# Shaping a minibinder against a LuxR family regulator

Our target is a LuxR family transcriptional regulator from Synergistota.

Target sequence: MIRLFIADDHELFREGLKSLLNGEEDIEIAGTASDGAEAVEAVRKILPDVVLMDVTMPNMNGISATGAICAEHPEICVLVLSMHNDRRFIAEALKAGARGYILKESSPETMLEAVRTVSRGDIYLSSKACNVLVEDYLRLLLNESVKSDSPLSEREIEVLRLLVKGRTGKQIADTLCISKNTVDTHRRRIMDKLGCNSTAELTKYAIREGFLALD

Starting minibinder: SREDELSSRLFRELMDIPRRARNQKEMIRRLIEALENFLREHPGEISEELKELHRRMIEMVREELRKLQ

The two are predicted to dock like this:
């Protein structure tokens, strides 16, 4: 028997969930709240297995309430509900300790599946929530990779840093675990891309663009 | 749903890639590989909407990889 607590400030939504769950033999409603602070207090007394937590509530938002519950009672599984795939809320909900994130517009079947999944200790994210997180994650990783606004590739930057520190082509090859010919190829590409003909010009470029300042 | 389950697994796999990768280029290649394997291994189990989103993500990551070469 999964003991479910519902924290949502919309009465019709809570009544709809009650109606949905009346047909389910493995789930019972242990309590409800319409306020985030009220939800945290009630959950402390009731100790449900799963909390359905609306993001937007008065006095304390659902993400803050999730954090409070999960910090004190990590055995309680919180499933966050949102009206939209709001990128801010998905990541913050997981950081707060939520075991799932779904849309309030999700089908009854999805709602039941999510409750049962998180009750077992598994993470449940709708495919749409996953897509938002994956896209944001990829953009974050790629933005870190292109922060320099450099025309040079990652490998070329590594070679450039070693060149301006005075490393020989052999030393660069040994450091980067590549062949001397490969270093020479990177050196040529760096020179061509930057329009430089000497190490002195490369050093000026590296200082201007902040590559030497990183060490 | 099966699509939700598969997407949740992919998410966890992708979040682990930066820890395993030795450098940025390897990380990007592993990201591309994970996304491509997802599409290849589950063709009848994911919606056309999700397939299109993943193809756009793969294209985005490949474009960034070309900029680093």
């Amino acid at each position: 028997m999964i003991r479910l607590f519902i924290a949502d400030d919309h009465e019709l939504f809570r009544e709809g969930l009650k109606s949905l769950l009346n047909g389910e033999e493995d789930i019972e409603i242990a309590g409800t709240a319409s306020d985030g602070a009220e939800a945290v207090e009630a959950v402390r007394k009731i100790l449900p297995d799963v909390v359905l937590m609306d993001v937007t509530m008065p006095n304390m938002n659902g993400i803050s309430a999730t954090g409070a519950i999960c910090a004190e009672h990590p055995e309680i599984c919180v499933l966050v509900l949102s009206m939209h795939n709001d990128r801010r809320f998905i990541a913050e909900a997981l950081k707060a300790g939520a075991r799932g994130y779904i849309l309030k517009e999700s089908s009854p079947e999805t709602m039941l599946e999510a409750v049962r999944t998180v009750s077992r200790g598994d993470i449940y994210l709708s495919s749409k929530a996953c897509n938002v997180l994956v896209e944001d994650y990829l953009r974050l990783l790629l933005n870190e990779s292109v922060k320099s606004d450099s025309p040079l590739s990652e490998r070329e930057i590594e070679v450039l840093r070693l060149l301006v520190k005075g490393r020989t082509g052999k030393q660069i090859a040994d450091t980067l675990c590549i062949s001397k010919n490969t270093v020479d190829t990177h050196r040529r590409r760096i020179m061509d891309k930057l329009g430089c003909n000497s190490t002195a010009e490369l050093t000026k470029y590296a200082i201007r663009e902040g590559f030497l300042a990183l060490d | 749903s099966r699509e939700d389950e598969l997407s949740s697994r992919l998410f966890r796999e992708l979040m682990d890639i930066p820890r395993r990768a030795r450098n940025q280029k390897e990380m990007i290649r592993r990201l591309i590989e994970a996304l491509e394997n997802f599409l290849r291994e589950h063709p009848g189990e994911i919606s056309e909407e999700l397939k299109e989103l993943h193809r756009r993500m793969i294209e985005m990551v490949r474009e960034e990889l070309r900029k680093l070469q």

Every structure and outcome here is a computed prediction, with no experiment behind it.

## Around the target's Asn131 and Tyr137

Let's begin with His54Phe, on the binder's helix 3, where the histidine only grazes the target's Asn131. The mutant ranks worse than the starting design, our incumbent. The model cannot place it reliably on the target, so we have no new contacts to explain why.

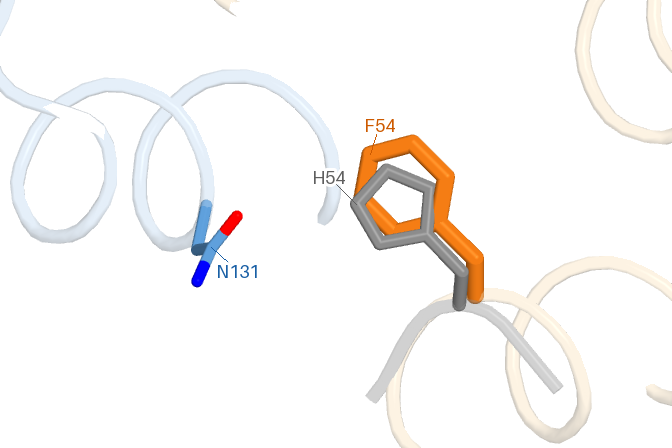
His54Phe beside the target's Asn131, with the old side chain in gray, the new one in orange and the target residue in blue. These views use one predicted model apiece and draw its polar contacts as dashes; the discussion ignores those that don't recur across predictions.

Now take Ser7Gln, on helix 1, where the serine rests against the target's Ser127 and Cys130. This one comes out behind in the prediction. No trustworthy pose emerges, though we might guess that a longer side chain is hard to fit here.

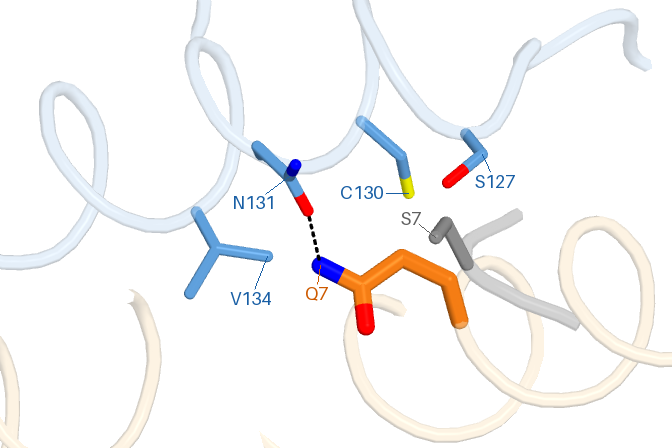
Ser7Gln with the target's Ser127, Cys130, Asn131 and Val134.

Further along helix 1, Pro18Ile replaces a proline that lies against the target's Tyr137 and Leu141. By the model, the mutant is less likely to bind, and its placement is uncertain. Proline usually disrupts helices, but here it may set a local shape that suits the target.

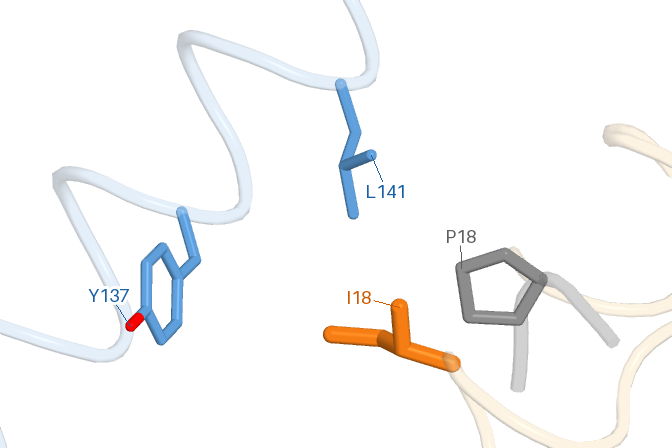
Pro18Ile with the target's Tyr137 and Leu141.

Back on helix 3, Leu53Phe changes a leucine that touches the target's Asn131. The mutant ranks far better and becomes the incumbent. The ring keeps Asn131 and reaches the target's Val134 and Glu135, while the binder's Met57 gives up Val134. A broad, flat side chain probably covers this stretch of target helix more fully.

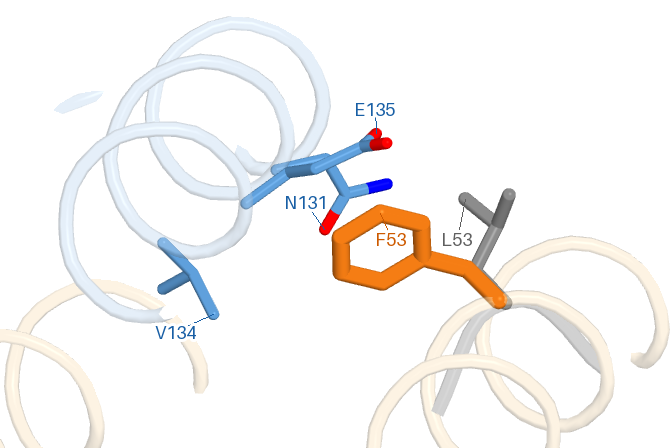
Leu53Phe with the target's Asn131, Val134 and Glu135.

## Helix 3 and the start of helix 1

Carrying Phe53 forward, we turn to Glu3Phe. This glutamate, early in helix 1, leans on the target's Ser127 and hydrogen-bonds to it. The prediction puts the mutant far behind, without a dependable pose. Phenylalanine cannot make that hydrogen bond, and its ring may be awkward beside a small polar partner.

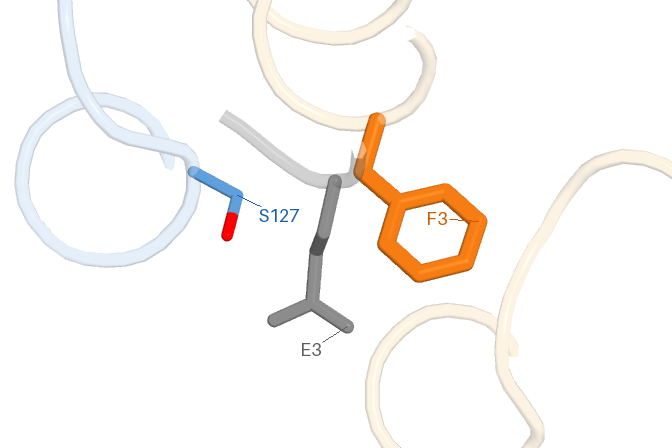
Glu3Phe beside the target's Ser127.

What about Glu64Phe, late in helix 3, where the glutamate touches the target's Leu142? It ranks about the same, so the incumbent stays. The ring keeps Leu142 and adds the target's Ser145 and Val146, but the binder's Met27 loses the target's Leu141. Perhaps the gain and the loss cancel.

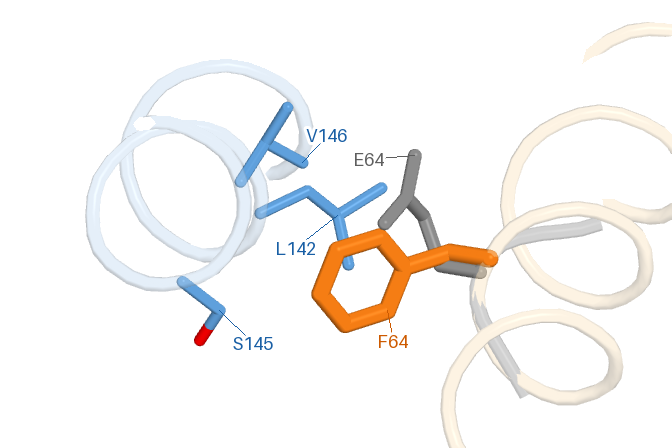
Glu64Phe with the target's Leu142, Ser145 and Val146, the old binder laid onto the new pose.

Phe53Tyr adds a hydroxyl to the ring lying across the target's Asn131, Val134 and Glu135. This mutant is far less likely to bind, by the model. Tyrosine still touches Asn131 and Glu135, hydrogen-bonding to the backbone of the former and to the latter, and the binder's Arg12 gains a hydrogen bond to the backbone of the target's Ile123. But notice that the ring loses Val134. Polar groups must shed water to pair up, so the new bonds may not repay the lost nonpolar packing.

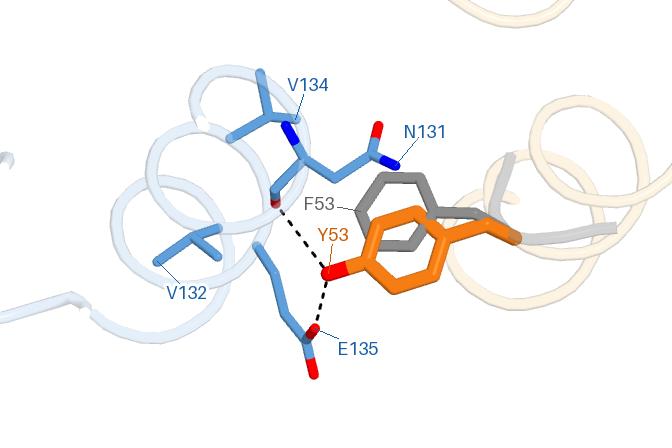
Phe53Tyr with the target's Asn131, Val132, Val134 and Glu135.

We return to the glutamate that touches and hydrogen-bonds to the target's Ser127, now with Glu3Ser. The mutant ranks worse. The new serine scarcely reaches Ser127, and the bond is gone. Polarity alone seems insufficient here, and the side chain probably needs length too.

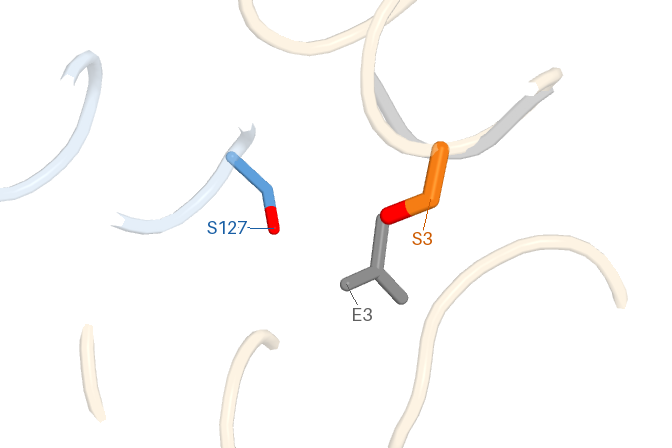
Glu3Ser beside the target's Ser127, the old binder laid onto the new pose.

Next door, Asp4Lys reverses a charge. The aspartate sits against the target's Tyr124 and Ser126, hydrogen-bonding to Tyr124 and to the backbone of Ser127. The mutant comes out far behind in the prediction, and the model finds no convincing way to seat it. Lysine's charged tip cannot accept hydrogen bonds, so it plausibly dismantles this small network.

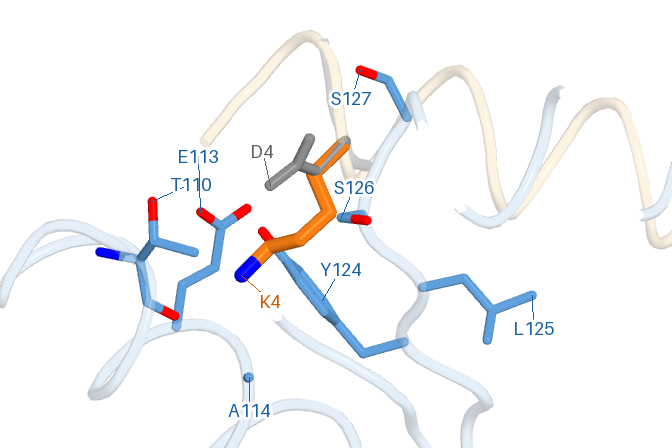
Asp4Lys laid onto the earlier design's pose, with target residues including Glu113, Tyr124, Ser126 and Ser127.

## Along the target's Val134, Leu138 and Leu142

In the middle of helix 1, Leu14Gly replaces a leucine that meets the target's Val134. It ranks far worse. We have no reliable structure, but general chemistry suggests why: glycine offers no side chain to cover the valine, and its flexibility tends to destabilize a helix.

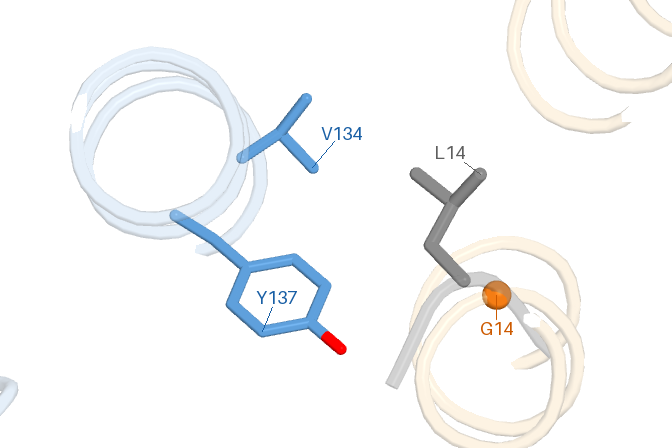
Leu14Gly with the target's Val134 and Tyr137.

Glu64Leu revisits the helix 3 glutamate beside the target's Leu142. Mutant and incumbent come out about level in the prediction, so we keep the glutamate. Leucine holds the same contact, while the binder's Pro18 and Ile28 lose the target's Leu141 and Leu142, respectively. Taken with Glu64Phe, this suggests a tolerant position where extra hydrophobicity buys little.

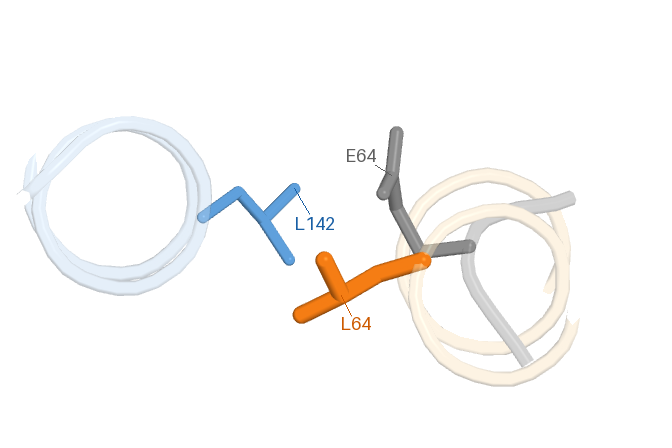
Glu64Leu beside the target's Leu142.

Now consider Phe53Ile, which puts a branched aliphatic side chain where the ring spans the target's Asn131, Val134 and Glu135. The model makes this mutant far less likely to bind. Isoleucine retains only Asn131. The binder's Met57 picks up the target's Asn131 and Val134, and its Phe11 meets the target's Leu94, but apparently these do not replace the ring's coverage.

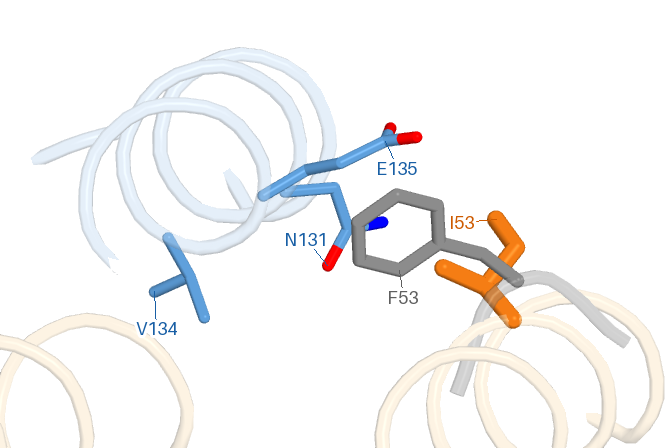
Phe53Ile with the target's Asn131, Val134 and Glu135.

One turn along helix 3, Met57Thr shortens a side chain that lies against the target's Glu135 and Leu138. The mutant ranks worse. Threonine only brushes the target's Val134 and Leu138, and its binder neighbours are affected too: Phe53 loses Val134 and Glu135, and Met60 loses Leu138. So methionine may support the packing on either side of it.

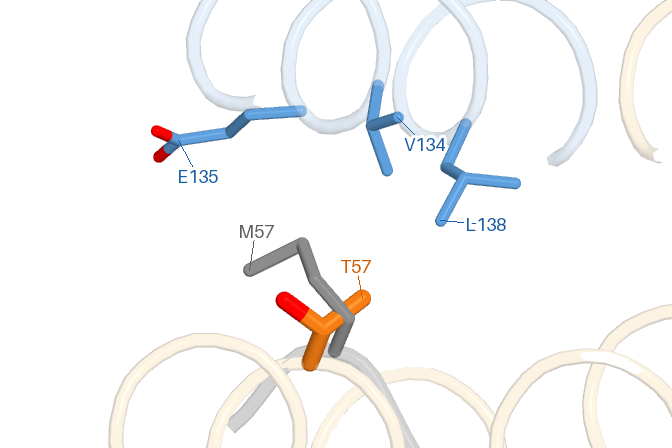
Met57Thr with the target's Val134, Glu135 and Leu138.

Phe53Met offers a flexible chain in place of the ring on the target's Asn131, Val134 and Glu135. In the prediction, it falls far behind. Methionine touches only Asn131, and the binder's Met57 returns to Val134. We saw much the same pattern with leucine and isoleucine, which suggests that the ring's shape matters beyond its hydrophobicity.

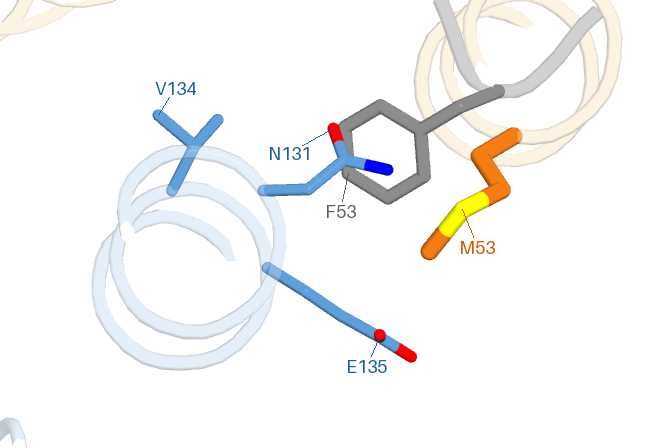
Phe53Met with the target's Asn131, Val134 and Glu135.

## Helix 1 and the target's loop

Ser8Met changes a helix 1 serine that hydrogen-bonds to the backbone of Leu125, in a target loop. The mutant comes out ahead in the prediction and takes over as incumbent. Methionine gives up that bond and settles against the target's Tyr124, Leu125 and Cys130, while the binder's Phe11 gains the target's Tyr137. Covering this largely nonpolar patch is probably worth more than the serine's bond.

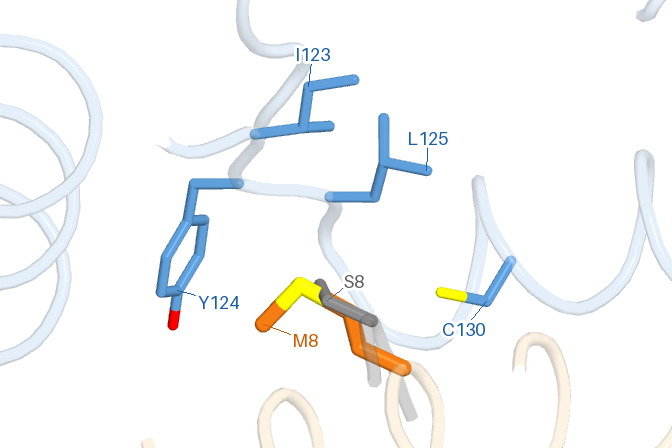
Ser8Met with the target's Ile123, Tyr124, Leu125 and Cys130.

## The interface as a whole

The best design of the series is Ser8Met+Leu53Phe. It ranks far better than the start, and its interface is predicted with confidence.

Its sequence: SREDELSMRLFRELMDIPRRARNQKEMIRRLIEALENFLREHPGEISEELKEFHRRMIEMVREELRKLQ

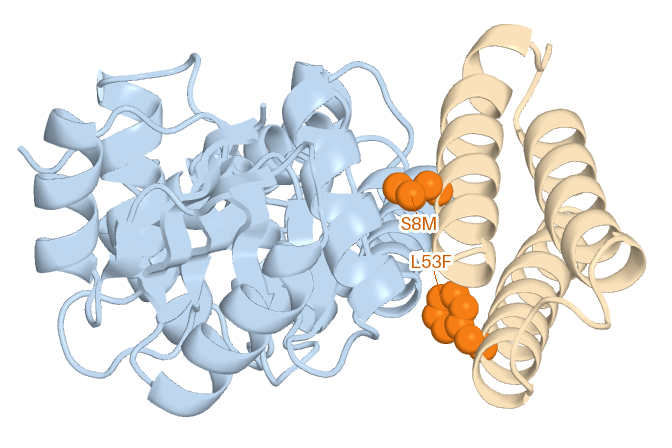
The whole complex, with the target in pale blue, the binder in pale orange and the Ser8Met+Leu53Phe side chains as orange spheres.

So what does this target want? Around its Tyr124 and Ser127, the predictions favor hydrogen-bonding partners with suitable reach, namely the binder's Glu3 and Asp4. Beside them, they favor a small serine at binder position 7 and a long, nonpolar methionine at 8.

Along the target's helix, they favor broad nonpolar coverage. The binder's Phe53 spans Asn131, Val134 and Glu135, with Leu14 also on Val134, Met57 on Glu135 and Leu138, and Pro18 on Leu141. The binder's Phe11, Met15, Met27, Ile28, Leu31, Met60 and Val61 extend this modelled surface, though no mutant tests them. Position 64 accepts glutamate, leucine or phenylalanine about equally.

And what should we avoid in the binder? The predictions argue against tyrosine or an aliphatic chain at 53, glycine at 14, threonine at 57 and lysine at 4, and against phenylalanine or serine at 3. They also disfavor the bulkier replacements tried at 7, 18 and 54. Above all, they favor a side chain that fits its patch of target, even over one that offers more hydrogen bonds.